# A Three-Helix Minibinder Against Guanine Deaminase

The starting design was a 94-residue minibinder modelled against guanine deaminase from Pseudomonadota, an enzyme that converts guanine to xanthine.

Target sequence: MDKTNFMRRAIEISRREMLEHGAAPFGAVVVKDGKIVGEGCNHVVNRHDPTSHGEIEAIRDAGRNLGTWDLSGCDLYTTCEPCEMCVAAMFWAGIDTLYYANTLADAEALGFDLQPLRDMVRADLHERALPTERLLAAEAREVLDLWTTQPNFDTFQG

Starting design: SSDEEEEKQRAKSKELLREIKNQIKGLKKIIKGVKKLVKEDPGNKDLKDFLKTLQDNLEPLKEAVEDVKEMIKDGDFSNLYKQLRKSMQYSALM

Predicted complex (target, then binder):
Amino acid sequence: MDKTNFMRRAIEISRREMLEHGAAPFGAVVVKDGKIVGEGCNHVVNRHDPTSHGEIEAIRDAGRNLGTWDLSGCDLYTTCEPCEMCVAAMFWAGIDTLYYANTLADAEALGFDLQPLRDMVRADLHERALPTERLLAAEAREVLDLWTTQPNFDTFQG
Amino acid sequence: SSDEEEEKQRAKSKELLREIKNQIKGLKKIIKGVKKLVKEDPGNKDLKDFLKTLQDNLEPLKEAVEDVKEMIKDGDFSNLYKQLRKSMQYSALM
């Protein structure tokens, strides 16, 4: 299948989920070796999950279907230019290439503005608009130190 | 503390007010579209629940407009972050 067919599938997912289930029409697919391995749509409202963007759902679905958290070799097709949360998710997943259709300008016409999110994620810890406090650092550190003595620790380091 | 800091916070508050008003306009457009979908498929509970949730989000934005107007009028910007967060919650839908 070619790139346009993968994007058409993302668009069809967005349309179907909106019309049938009241989802926000932001769809995505993850592709590996010319095959769709994960699909998702925005379910923020209908599932009460502020992280349930189409890209996040497609990444989760691909991980389940492939049995791995490493999505290297995969491309992601999304119907609208992603927010910083979804870009970070793609980076952690190892997505090779992002394809998008609608722009942030298209979304801005509906009142969606990502600039406050961008400002917050780029700011240093205590300069963010989100009030932040450090608590129980020593107790938390003890758990992190214990982890380094567990039999499976080398698995996480590679 | 300084007249410069108050002027900066006032400018940020005016920009936020403009953005929340734009969000209300955008949300009303979405609500209008979803009402049409509900009318065309009146047995669809998921669409009705979606519509109700969208409508419930409209009132907090209207309250935020009034709160930000009051902040600007009174020159008391201590709640700027709280109002910014309300605006950001709308944008989280995308």

The binder's first helix lay beside target G111 and D113 and reached L19. Its second helix met target L19, H21, G22 and V45. The third ran past target P131 and P116 to the loop around F112, and the binder's last residue, M94, sat among hydrophobic target side chains.

All structures here were computed, and every verdict on binding is a prediction from scoring a modelled interface. Each round made one mutation in the baseline, the best design up to that point.

## The connecting loop and the first helix

The first round made N44G in the loop after the binder's first helix, where the asparagine hydrogen-bonded to the backbone of target E20. The variant scored below the baseline and could not be placed reliably on the target. Losing that bond, or loosening the loop, may have been responsible.

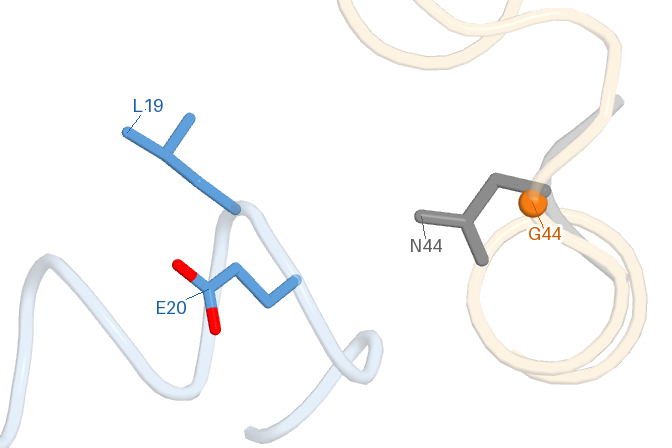
N44G near target L19 and E20, with the old side chain in gray, the new residue in orange and the target's residues in blue. Here and below, any dashes link polar atoms that lie close in one sampled model; some don't hold up in repeat predictions, and the text doesn't count them.

E19H replaced a first-helix glutamate that lay against target D113, another negative charge. The score was essentially unchanged, and E19 stayed. Histidine kept the contact and formed a hydrogen bond to D113, so the contacts alone did not explain the lack of gain.

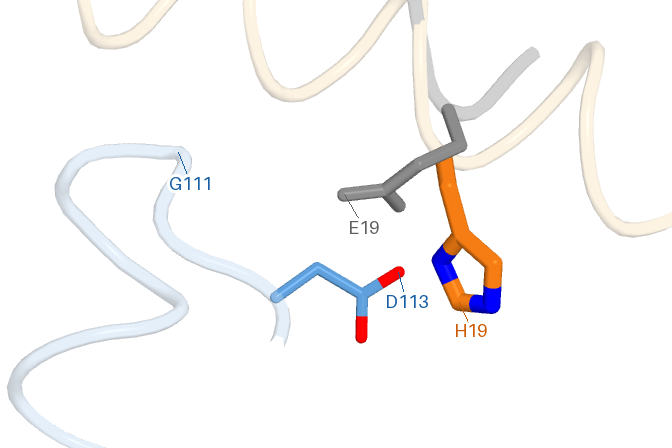
E19H beside target G111 and D113.

Further along that helix, G26V added a side chain where glycine only grazed target L110. This variant was a poorer predicted binder, and its placement was uncertain. A branched valine probably needed more room than the site offered.

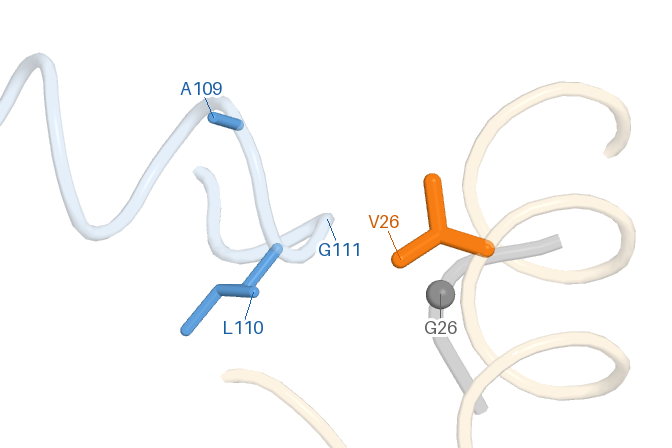
G26V with target A109, L110 and G111.

## The second and third helices

D46G removed a second-helix aspartate that rested against target H21 and hydrogen-bonded to it. The mutation was expected to enhance affinity and entered the baseline. Glycine only brushed the target stretch from M18 to G22. Elsewhere, binder Q23 gained contact with target D113, and binder L93 exchanged target F112 for V44. Removing the side chain may have let the binder settle differently, outweighing the lost bond.

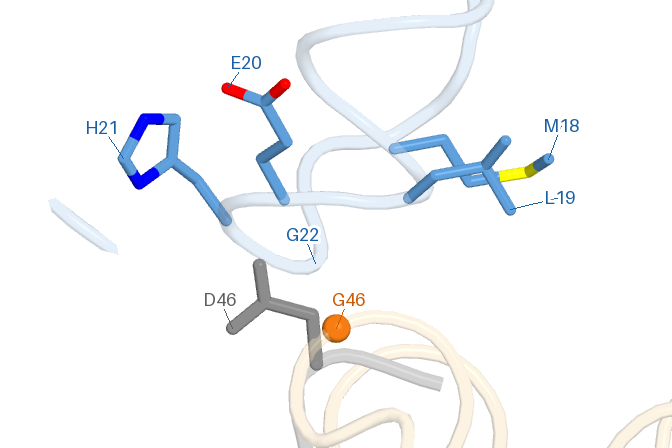
D46G alongside target M18 through G22.

In the third helix, S91A deleted the hydroxyl of a serine that hydrogen-bonded to the backbone of target D113. It scored far below the baseline, with no dependable model of the complex. Alanine suits helices well, so the missing hydrogen bond was the likelier cause.

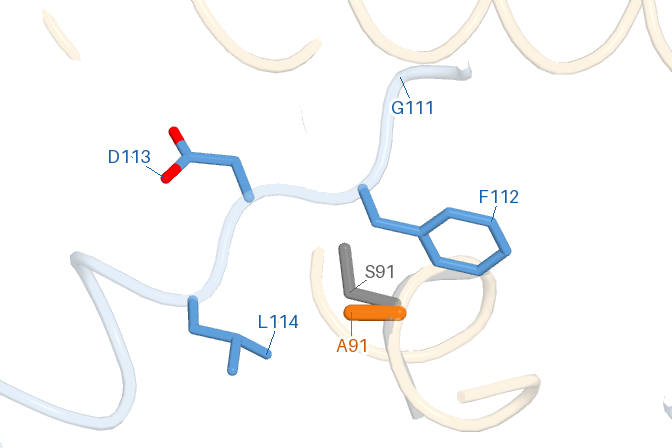
S91A next to target G111 through L114.

The next round made G46Q, putting a long polar side chain where glycine skimmed target M18 through G22. By the score, it was greatly inferior. No reliable binding arrangement emerged, which suggested that glutamine could not fit where the helix approached the target so closely.

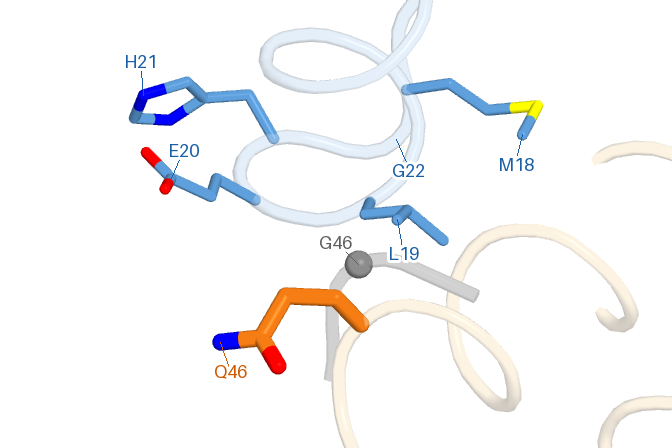
G46Q facing target M18 through G22.

Binder Y90 lay against target G111 and F112 and hydrogen-bonded to the backbone of L110. Exchanging it for an acid, Y90E, was predicted to reduce affinity sharply. The binder's position became uncertain. Glutamate lacks the ring and, when charged, cannot donate a hydrogen bond, so both interactions were probably lost.

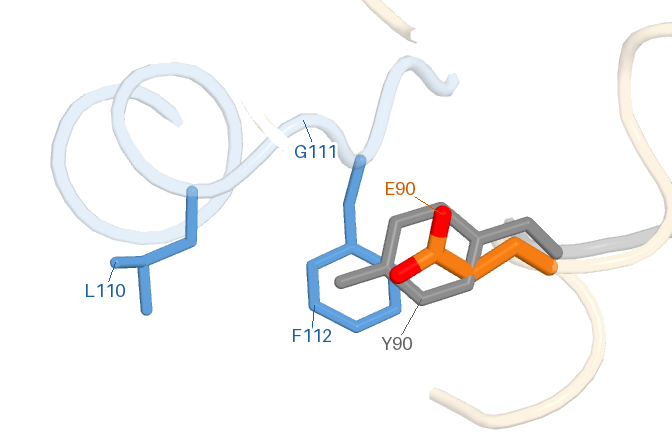
Y90E with target L110, G111 and F112.

Y90F kept the ring that met target G111 and F112, removing only the hydroxyl that reached L110. This variant was also a much poorer predicted binder and lacked a trustworthy placement. Together, the two rounds implied that the ring alone was insufficient and that the bond to the target backbone mattered greatly.

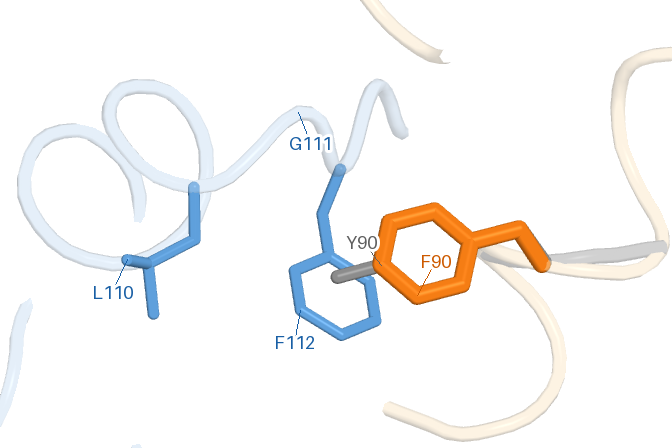
Y90F with target L110, G111 and F112.

G46M placed a flexible, nonpolar side chain at the glycine lightly touching target M18 through G22. It scored far below the baseline, again without a convincing bound model. Aspartate, glutamine and methionine had all fared worse than glycine, pointing to limited space more than to polarity.

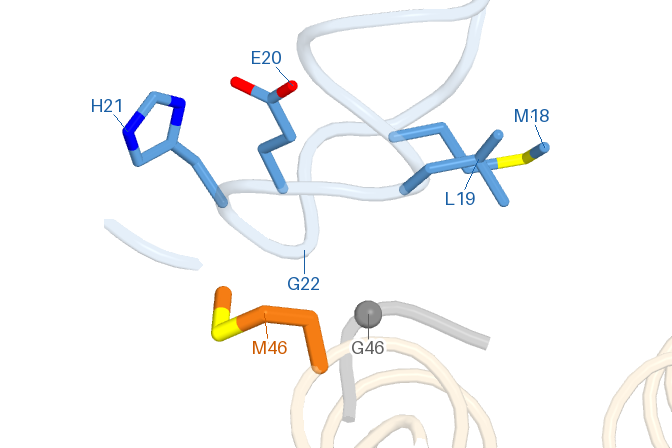
G46M opposite target M18 through G22.

Y81F took the hydroxyl from a third-helix tyrosine that leaned on target A129, L130 and P131. The variant was inferior by the score and could not be positioned with confidence. No hydrogen bond to the target had been seen for Y81, so its contacts left the loss unexplained.

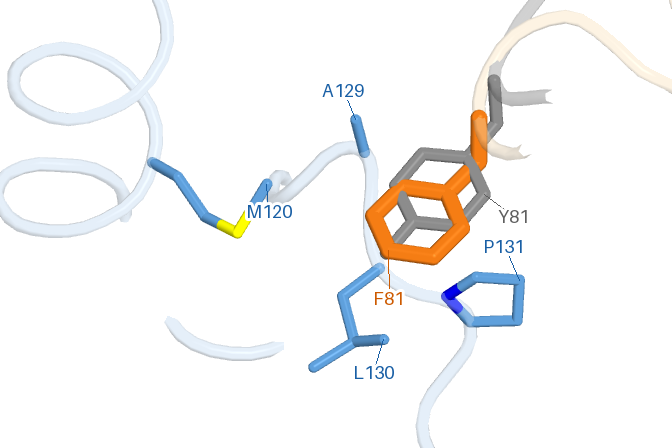
Y81F near target M120, A129, L130 and P131.

## Contacts with the target's hydrophobic residues

With D46G still the only change carried forward, I30T altered a first-helix isoleucine that touched target L110. The result was a far better predicted binder and became the baseline. Threonine hydrogen-bonded to the backbone of L110. It is branched like isoleucine but smaller, and its hydroxyl probably supplied a partner for a backbone group that a hydrocarbon could not satisfy.

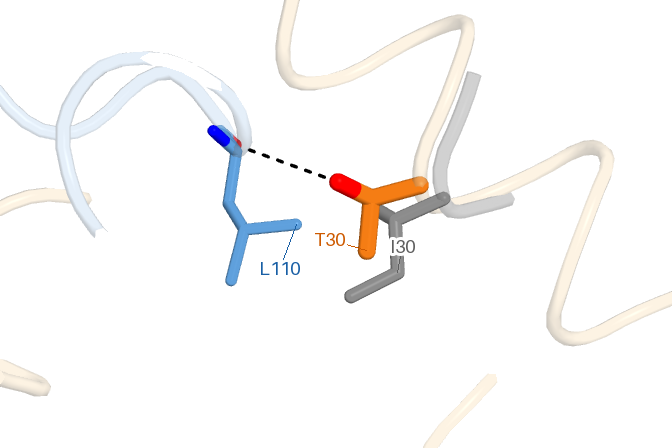
I30T beside target L110.

F50L shrank a second-helix phenylalanine that by then covered target M18, G22, A24 and P25. The mutation was expected to reduce affinity. Leucine retained M18 and G22 but lost A24 and P25, suggesting that the broad ring was needed to span this patch.

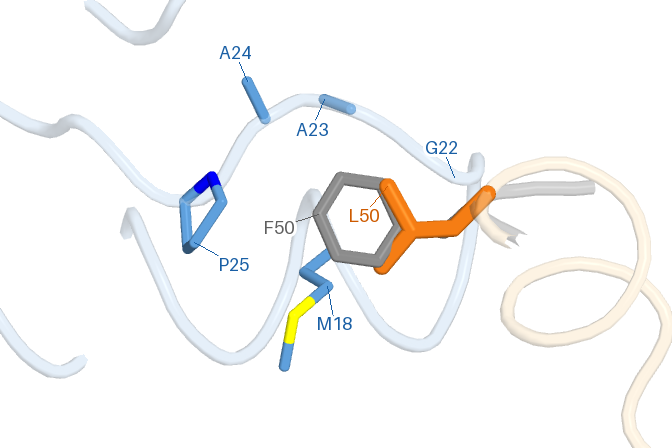
F50L with target M18 and G22 through P25.

At the binder's C-terminus, M94Q replaced a methionine nestled among target F26, L104, A107, F112 and L114. This variant scored below the baseline. Glutamine gained a hydrogen bond to the backbone of target E81 but lost touch with L104 and A107. The new bond apparently did not repay the cost of putting an amide in a hydrophobic pocket.

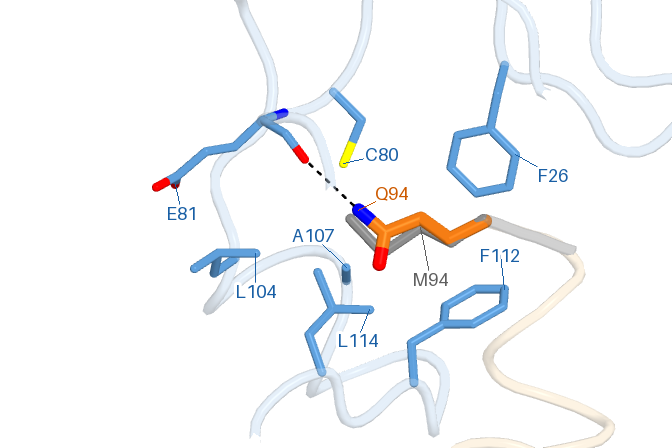
M94Q among target F26, E81, L104, A107, F112 and L114.

## Around target D113 and L19

E19R reversed the charge of the binder glutamate lying close to target D113. It was superior by the score and was kept. Arginine formed a salt bridge with D113 and rested against target Q115. Since the mostly neutral histidine had made little difference, the gain likely came from a full positive charge and longer reach, beyond simple relief of repulsion.

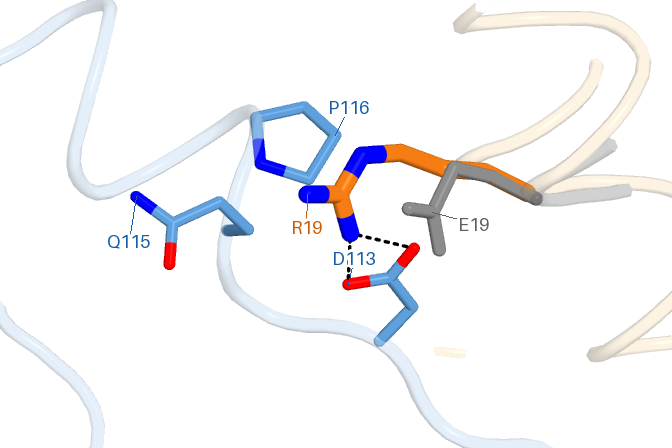
E19R near target D113, Q115 and P116.

L47I moved the branch point of a second-helix leucine in contact with target L19. The variant scored about level with the baseline, and leucine was retained. Isoleucine touched the same target residue, so this contact seemed to tolerate either shape.

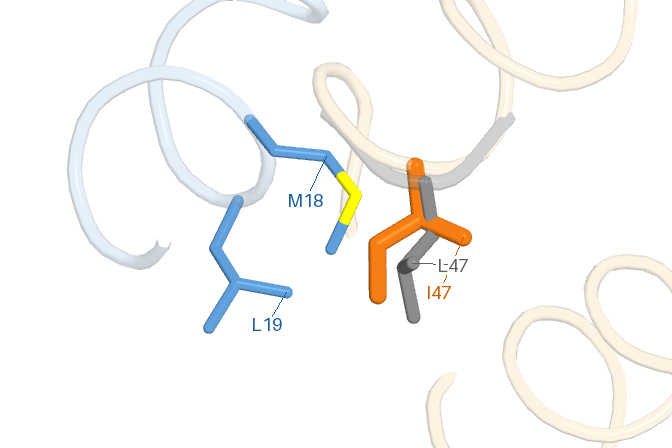
L47I beside target M18 and L19.

## The interface as a whole

The best design in the series carried E19R/I30T/D46G. It scored far above the starting design, and its interface was modelled with confidence.

Final design: SSDEEEEKQRAKSKELLRRIKNQIKGLKKTIKGVKKLVKEDPGNKGLKDFLKTLQDNLEPLKEAVEDVKEMIKDGDFSNLYKQLRKSMQYSALM

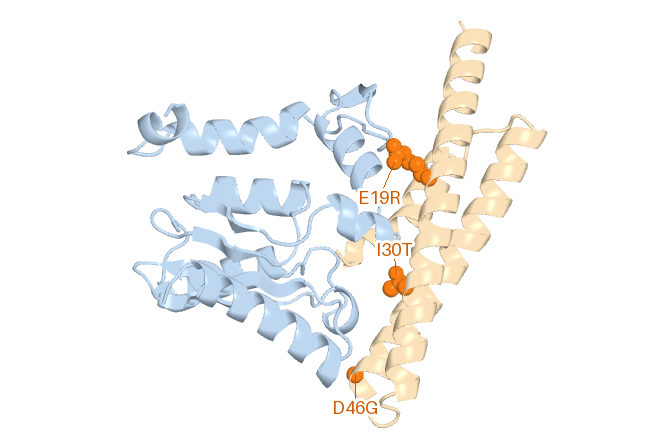
The whole final complex, with the target in pale blue, the binder in pale orange and the side chains that differ from the start as orange spheres.

The predictions favored a binder that paired hydroxyl groups with the target backbone between L110 and D113: threonine at binder position 30, tyrosine at 90 and serine at 91. Removing the hydroxyl at 90 or 91 carried a large predicted cost. Arginine at binder position 19 complemented the charge of target D113. Binder Q23, A92 and L93 also hydrogen-bonded to the target, but were never varied.

For packing, the models preferred phenylalanine at binder position 50 and methionine at 94, and accepted leucine or isoleucine at 47. They also favored tyrosine over phenylalanine at 81, for unclear reasons, and asparagine over glycine at 44, a comparison made only in the starting design.

The changes to avoid, by these predictions, were an acid facing target D113, a polar amide in the pocket around binder M94, and added bulk at binder positions 26 and 46, where glycine scored above every alternative tried.